# Reviewing a nanobody design against a YgiT-type zinc finger protein

The target was a YgiT-type zinc finger protein from a Candidatus Woesearchaeota archaeon, or possibly one domain of it.

Target sequence: MKKCYICGKGELKKKIIPYKLYGIEVGKYKGEKCTKCGEVFYSEEEVDRMTKRVKELGLWGLETKTKVTKVGNSLDIRINKKIVEFLNIKQGEEVTIYPESKGKLVITI

Its binding site combined a helix, strands and loops, with both hydrophobic and charged side chains. The binder was a 115-residue nanobody.

Starting design: QVQLQESGGGLVQPGGSLRLSCAASGSLFRFLITGWYRQPPGKQREWVATIYFFGVKLYADSVKGRFAISRDNAKNTVYLQMNDLKPEDTAVYYCNARSDYTESWGQGTQVTVSS

A model of the two together, with the target as the first chain:
């Protein structure tokens, strides 16, 4: 029985672990999970499979930079195509926009 | 472009511990793949550990069970906790951050495990 590489207190047990990213099921992957701290360790092969699936699902590279532009009397922010596809935003849809803080703007679909 | 600065290196006896830090500049840090590499004296740079933006971690076999990678997206910092250090861990340790389009390296921090 292997001891956890992180906490040193739990045992690593082999499990098939469902993995989610941004609330979306990515898949099930073979890993070793610590019985105490819950840390999971994956092989390089499993991580390659996870990475491939994350890309296939469109979950890779969702943070982008854009510049604020002026259109008439308003300021516009262009939403990157990957974000549009991820959120499934359509032309003409109504969204709610509000500041969460001085440095954060939230858009809900 | 992300700029990286390592710290926390030093001289330590075999069996000792060190924690390396890598501070990053830039707003996209939390979406990068980050990790640590090392270059032992007279040898080529070798991979040590990686933490993906989705939280999955990988380790080289030579450091499994002794090293732990982590990161704090709020502080734009990636860490390497090094325990049970051995003379063969002596190297310059480099922080790396990458995406499909960019790759950045720190200038390195020296770790010396004296015998």
């Amino acid at each position: 029985m292997k001891k956890c590489y992180i906490c040193g207190k739990g045992e690593l047990k082999k499990k098939i672990i469902p993995y989610k990213l941004y609330g979306i099921e990515v898949g099930k992957y073979k890993g070793e999970k610590c019985t105490k701290c819950g840390e999971v360790f994956y092989s390089e092969e499993e991580v390659d499979r996870m990475t491939k699936r994350v890309k296939e699902l469109g979950l890779w590279g969702l943070e982008t930079k854009t510049k604020v532009t002026k259109v008439g009397n308003s300021l516009d922010i262009r939403i990157n195509k990957k974000i549009v596809e991820f959120l499934n935003i359509k032309q003409g849809e109504e969204v709610t926009i509000y500041p969460e803080s001085k440095g954060k703007l939230v858009i809900t679909i | 472009q992300v700029q990286l600065q390592e710290s926390g290196g030093g001289l330590v006896q075999p069996g000792g511990s060190l924690r390396l830090s890598c501070a990053a500049s830039g707003s996209l840090f939390r979406f990068l793949i980050t990790g640590w590499y090392r270059q032992p004296p007279g040898k080529q740079r070798e991979w040590v550990a990686t933490i993906y933006f989705f939280g999955v971690k990988l380790y080289a076999d030579s450091v499994k069970g002794r090293f732990a990678i982590s990161r704090d997206n709020a502080k734009n910092t990636v860490y390497l906790q090094m325990n049970d250090l051995k003379p063969e861990d002596t190297a310059v340790y480099y922080c790396n951050a990458r995406s499909d389009y960019t790759e950045s390296w720190g200038q390195g921090t020296q770790v010396t495990v004296s015998s």

Residues are numbered sequentially along each chain, not by an antibody scheme. At the start, the nanobody's CDR2 lay against the target's Tyr19, Leu21 and the helix bearing Val47 and Met50. CDR1 met the target's Glu63 and Lys65, and all three CDRs reached its Trp60.

All structures and outcomes here came from computation, and none was measured experimentally. Each round changed the nanobody and compared the result with the baseline, the leading design at that point.

## Round 1: Leu32 to Val

Leu32, in CDR1, had no stable contact with the target. With Val there, the design ranked about the same, and the baseline stood. Val32 and Tyr52 reached the target's Trp60, and Phe29 met its Thr64 and Lys65. Leu28 and Phe31 left the target's Glu63, so gains and losses may have cancelled.

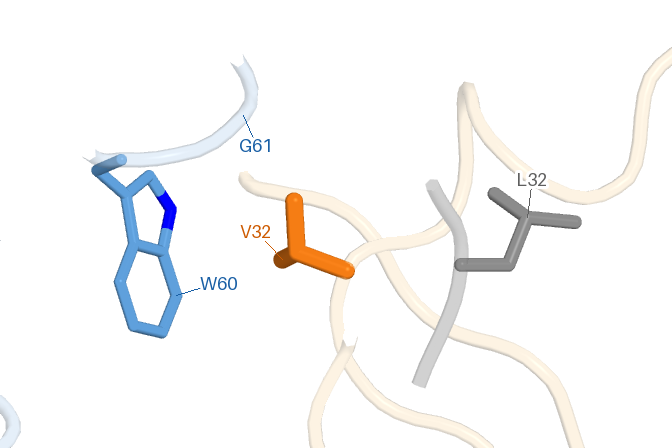
Leu32 to Val near the target's Trp60 and Gly61, with the old side chain gray, the new one orange and target residues blue. Dashes in these pictures mark polar contacts in a single prediction; the discussion ignores those that don't recur across predictions.

## Round 2: Ile33 to Leu and Asp100 to Tyr

Ile33 in CDR1 rested against the target's Trp60, and Asp100 in CDR3 hydrogen-bonded to it. The variant was far less likely to bind, by the model, and was dropped. No reliable pose emerged. Either change could have disturbed the fit around the tryptophan.

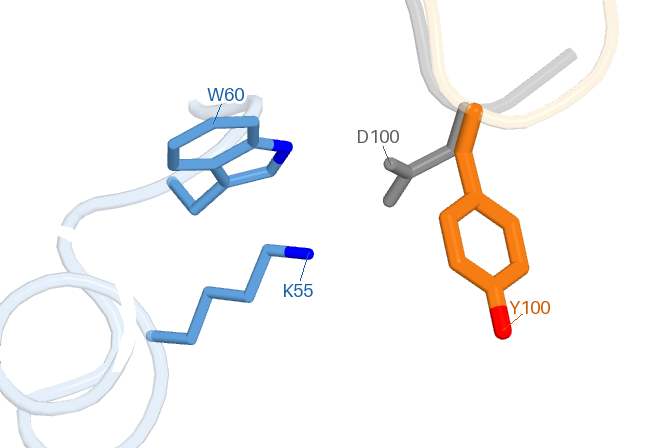
Asp100 to Tyr, overlaid on the baseline pose, with the target's Lys55 and Trp60.

## Round 3: Tyr52 to Asn and Leu58 to Gln

Both CDR2 residues touched the target's Val47, and Leu58 also met its Glu44. The pair ranked far worse and was discarded. The model could not place the nanobody with confidence. Polar amides probably covered the valine poorly, though the two effects could not be separated.

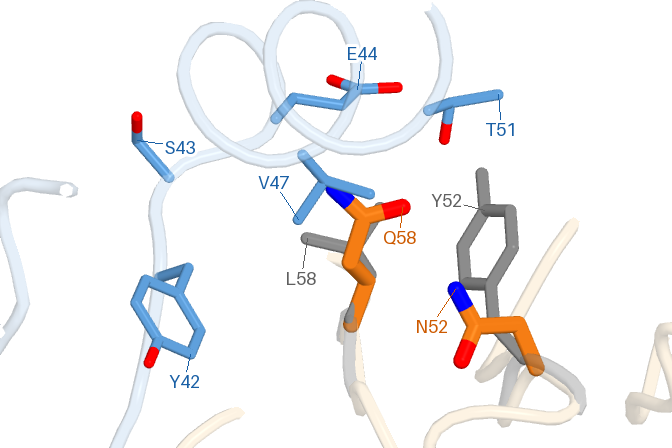
Tyr52 to Asn and Leu58 to Gln, overlaid on the baseline pose, near the target's Glu44, Val47 and Thr51.

## Round 4: Ile33 to Phe and Phe53 to Ile

Ile33 and CDR2's Phe53 both leaned on the target's Trp60. Predicted binding was far weaker after the swap, so the baseline remained. The complex had no dependable pose. Both positions stayed hydrophobic, which suggested that shape mattered at one or both.

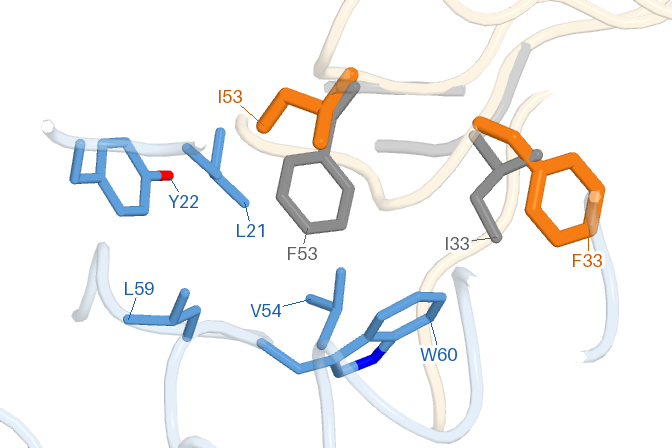
Ile33 to Phe and Phe53 to Ile, overlaid on the baseline pose, near the target's Leu21, Leu59 and Trp60.

## Round 5: Val56 to Pro

Val56, in CDR2, contacted the target's Tyr19, Tyr42, Val47 and Met50. Proline made predicted binding stronger, and this design became the baseline. Pro56 kept only Val47 and Met50, but the nanobody's Phe54 gained the target's Met50, Thr51 and Val54. Proline restricts the backbone and may have held the loop in a shape that seated Phe54 against the helix.

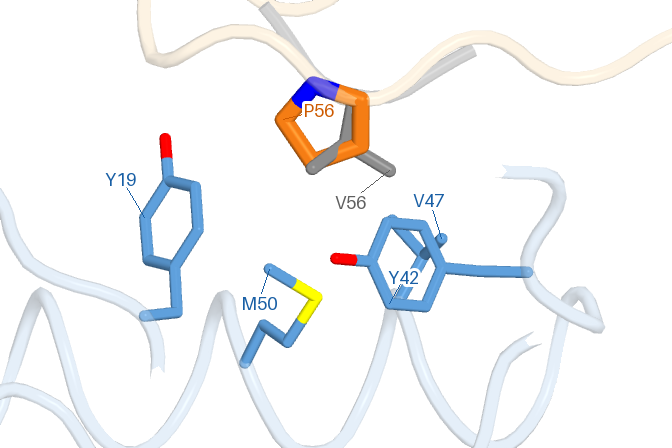
Val56 to Pro among the target's Tyr19, Tyr42, Val47 and Met50.

## Round 6: Gly55 to Leu

Gly55, in CDR2, only grazed the target's Tyr19. The leucine variant ranked far worse and was set aside. Its placement was uncertain. The loop may have lacked room for a side chain, or needed backbone angles that glycine adopts most easily.

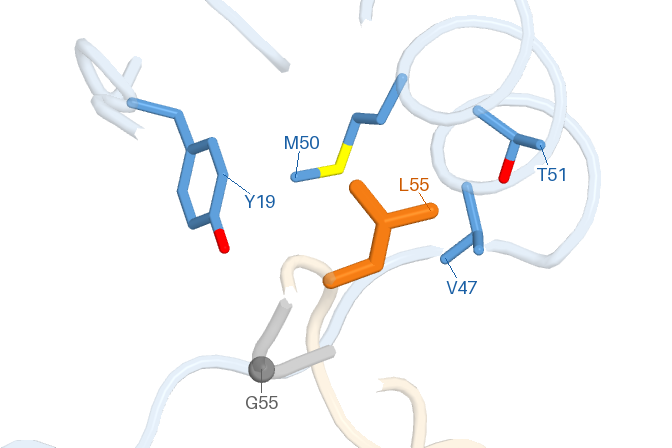
Gly55 to Leu, overlaid on the baseline pose, near the target's Tyr19, Val47 and Met50.

## Round 7: Tyr52 to Pro and Pro56 to Val

Tyr52 touched the target's Val47, while Pro56 touched its Val47 and Met50. By the model, this combination was far less likely to bind, and it was not kept. It gave no trustworthy pose. Val56 had been tolerated in the starting design, so the likelier cause was proline at 52, which removed an aromatic ring and constrained the backbone.

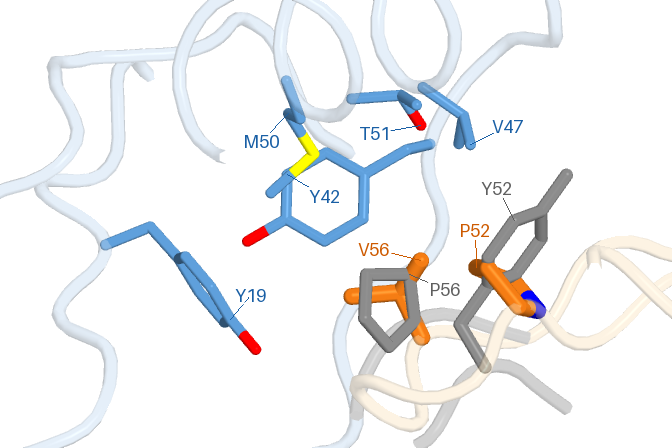
Tyr52 to Pro and Pro56 to Val near the target's Tyr19, Val47 and Met50.

## Round 8: Gly55 to Pro

Gly55 lay at the edge of the target's Tyr19. With proline, predicted binding was far weaker, leaving the baseline in place. No convincing pose was found. Two very different replacements had now fared alike, consistent with a need for glycine's small size or backbone freedom.

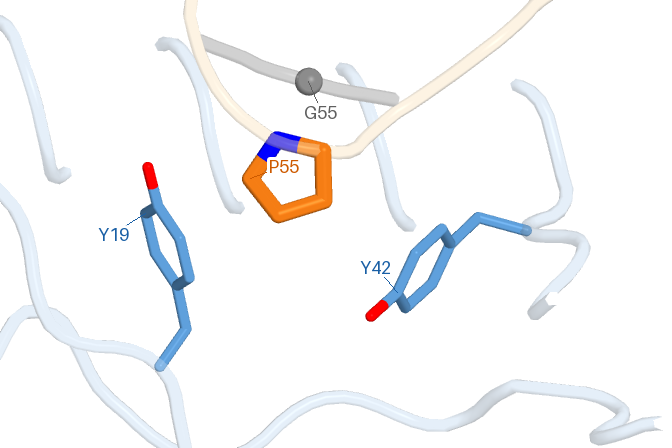
Gly55 to Pro beside the target's Tyr19 and Tyr42.

## Round 9: Leu28 to Phe

Leu28, in CDR1, lay against the target's Glu63 and Lys65. The ranking was essentially unchanged, and Leu stayed. Phe28 met the same partners, so the larger ring apparently found nothing extra on this charged loop.

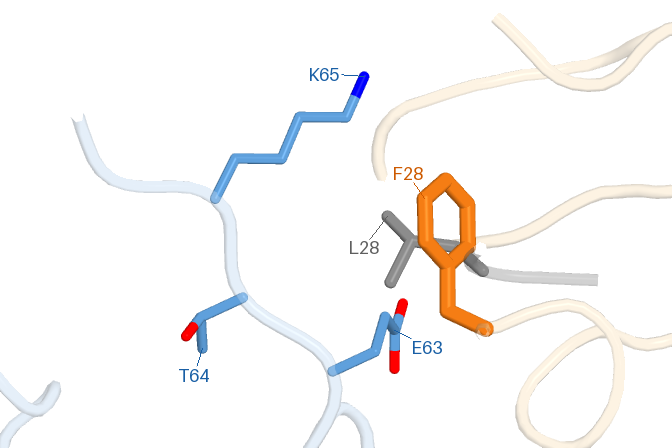
Leu28 to Phe beside the target's Glu63, Thr64 and Lys65.

## Round 10: Leu32 to Val and Ser99 to Thr

Neither Leu32 nor CDR3's Ser99 touched the target consistently. Together the changes ranked better, and both were carried forward.

Val32 contacted the target's Trp60, while Thr99 still had no steady partner. The nanobody's Arg30 replaced Leu28 and Phe31 against the target's Glu63, and Phe53 gained the target's Leu21. Asp100 moved its salt bridge from the target's Lys55 to Lys82. Fuller hydrophobic contact may have helped, but Val32 alone had been neutral on an earlier baseline and Thr99 was never tried alone, so neither could take the credit.

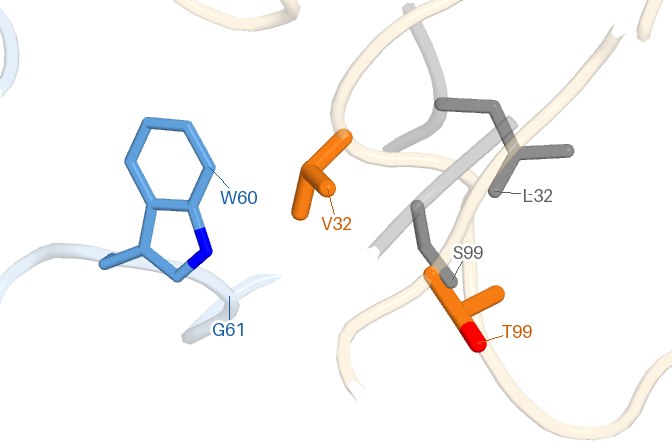
Leu32 to Val and Ser99 to Thr, with the target's Trp60 and Gly61.

## Round 11: Leu28 to Ile

Leu28 now formed a backbone-to-backbone hydrogen bond with the target's Lys65. Isoleucine left predicted binding about level and was not adopted. Ile28 only brushed Lys65, suggesting that the exact hydrophobic side chain here mattered little.

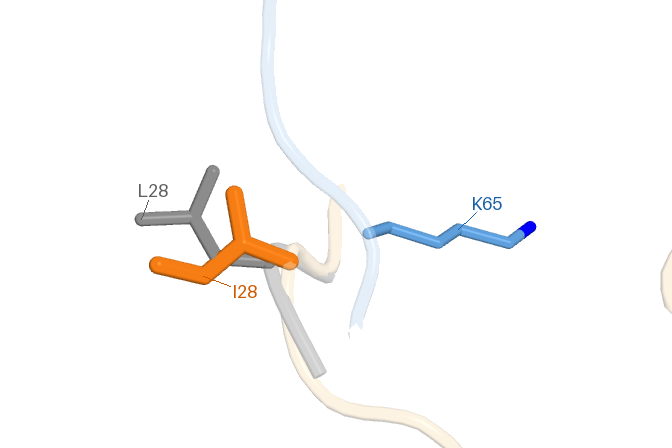
Leu28 to Ile next to the target's Lys65.

## Round 12: Arg30 to Gly

Arg30, in CDR1, rested against the target's Glu63. The glycine variant was about as likely to bind, by the model, so the baseline held. Gly30 hardly reached Glu63, and the nanobody's Phe29 picked up that contact. Despite its complementary charge, the arginine seemed dispensable.

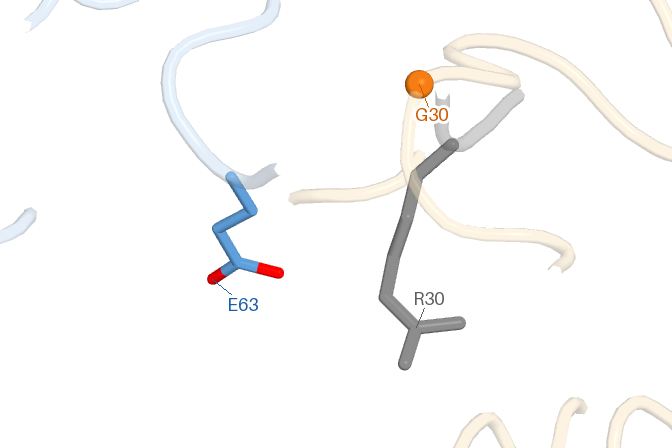
Arg30 to Gly beside the target's Glu63.

## Round 13: Arg30 to Ser

This change again replaced the arginine lying against the target's Glu63. Predicted binding was stronger, and the variant became the baseline. Ser30 hydrogen-bonded to the backbone of Glu63, and the nanobody's framework Asn76 gained a hydrogen bond to the target's Lys65. Since glycine had brought no gain, the benefit probably came from serine's short polar side chain and not just from removing bulk.

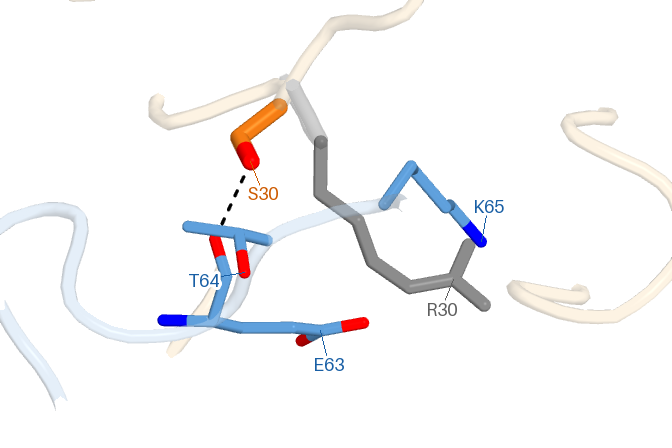
Arg30 to Ser along the target's Glu63, Thr64 and Lys65.

## Round 14: Leu28 to Gln and Gly55 to Leu

Leu28 by now lay along the target's Lys65, Thr66 and Lys67, while Gly55 skimmed its Tyr19. The design ranked far worse and was rejected. The model settled on no clear pose. Leu55 alone had done similar damage, so little could be learned about Gln28.

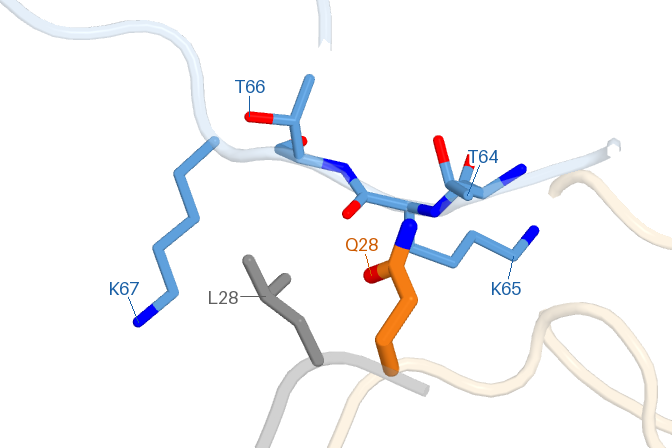
Leu28 to Gln, overlaid on the baseline pose, near the target's Lys65, Thr66 and Lys67.

## Round 15: Phe53 to Leu and Gly55 to Leu

Phe53 contacted the target's Leu21 and Trp60, and Gly55 lightly touched its Tyr19. Predicted binding became far weaker, and neither change was kept. The pose was unreliable. Losing the glycine was probably enough to explain this, masking any effect of Leu53.

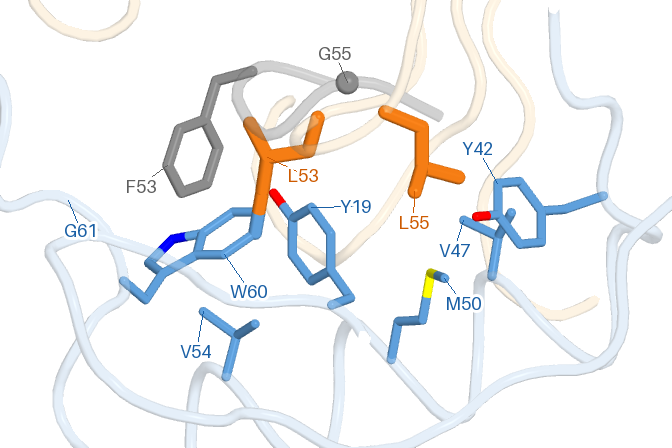
Phe53 to Leu and Gly55 to Leu near the target's Tyr19, Met50 and Trp60.

## Round 16: Leu28 to Tyr and Phe54 to Gly

Leu28 touched the target's Lys65 through Lys67. Phe54 sat among the target's Tyr19, Leu21, Met50, Thr51, Val54 and Trp60, with a backbone hydrogen bond to Tyr19. The model judged the variant far less likely to bind, and the baseline stood. No credible pose remained. Emptying that hydrophobic site was the likelier cause, since position 28 had accepted an aromatic ring earlier, but neither change was isolated.

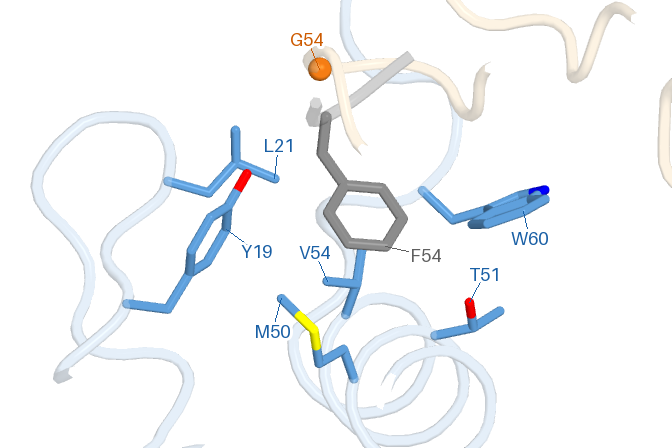
Phe54 to Gly, overlaid on the baseline pose, among the target's Tyr19, Leu21, Met50, Val54 and Trp60.

## Round 17: Phe29 to Gln and Pro56 to Leu

Phe29, in CDR1, made slight contact with the target's Lys65, and Pro56 rested on its Val47 and Met50. This pair ranked far worse and was dropped.

Gln29 hydrogen-bonded to the target's Glu63, and Leu56 added the target's Tyr42 to proline's contacts. However, Phe54 lost the target's Met50, and Asn76 lost its bond to the target's Lys65. Leucine may have undone proline's positioning of Phe54, though losing Phe29 could also have unsettled CDR1.

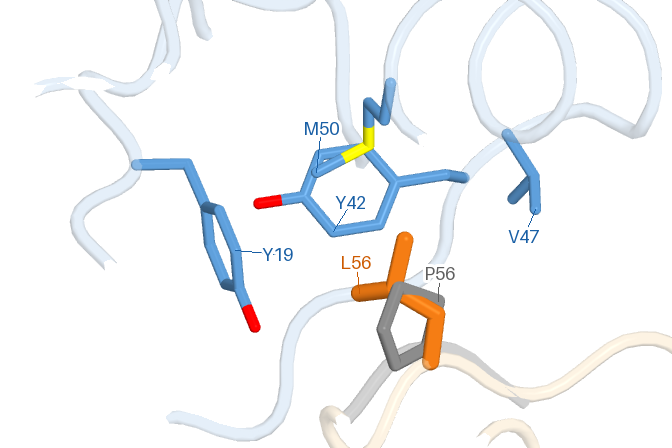
Pro56 to Leu among the target's Tyr19, Tyr42, Val47 and Met50.

## Round 18: Lys57 to Leu

Lys57, in CDR2, formed a salt bridge with the target's Glu39. Leucine gave weaker predicted binding, so lysine stayed. Leu57 touched the target's Ile6, but the salt bridge was gone, as was Asn76's hydrogen bond to the target's Lys65. The new hydrophobic contact apparently did not repay those losses.

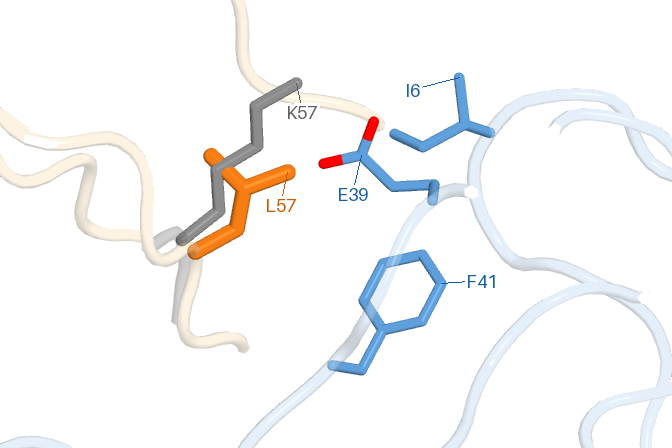
Lys57 to Leu near the target's Ile6, Glu39 and Phe41.

## Round 19: Tyr52 to Ala

Tyr52 spanned the target's Val47 and Trp60. With alanine, the design was far less likely to bind, by the model, and was not retained. It could not be placed confidently. This single change suggested that the large ring was needed, in line with the earlier Asn and Pro variants.

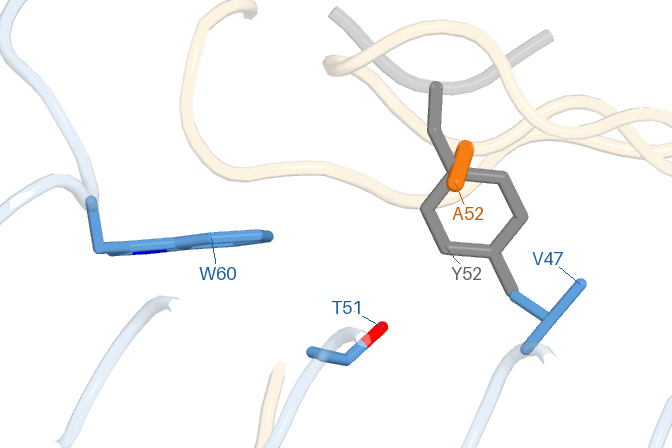
Tyr52 to Ala near the target's Val47, Thr51 and Trp60.

## The final design

The best design came from round 13 and carried Arg30 to Ser, Leu32 to Val, Val56 to Pro and Ser99 to Thr. It ranked far better than the start, although its predicted interface was only moderately confident.

Final sequence: QVQLQESGGGLVQPGGSLRLSCAASGSLFSFVITGWYRQPPGKQREWVATIYFFGPKLYADSVKGRFAISRDNAKNTVYLQMNDLKPEDTAVYYCNARTDYTESWGQGTQVTVSS

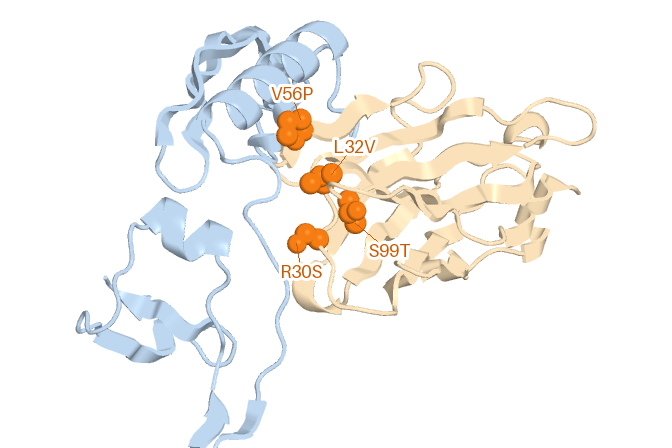
The final complex, with the target pale blue, the nanobody pale orange and side chains that differ from the start as orange spheres.

## What the predictions favored

The modelled interface centered on CDR2 covering the target's hydrophobic surface from Tyr19 and Leu21 across the helix to Trp60. The predictions favored aromatic Tyr52, Gly55 and rigid Pro56, with Phe54 making the broadest contact. Val32, Ile33 and Phe53 surrounded the target's Trp60, Asp100 hydrogen-bonded to it, and Leu58 covered the target's Val47. Support for these five and Phe54 came only from contacts and paired changes.

At the edges, the model preferred polar partners: positively charged Lys57 for the target's Glu39, and small Ser30 for the backbone of its Glu63. Framework Asn73 and Asn76 also hydrogen-bonded to the target's Glu63 and Lys65 stretch. Position 28 accepted Leu, Ile or Phe.

The predictions argued against replacing Gly55, shrinking Tyr52 or trading the Lys57 salt bridge for a hydrophobic contact. They also urged caution in stripping Phe54 or reshaping the side chains around the target's Trp60.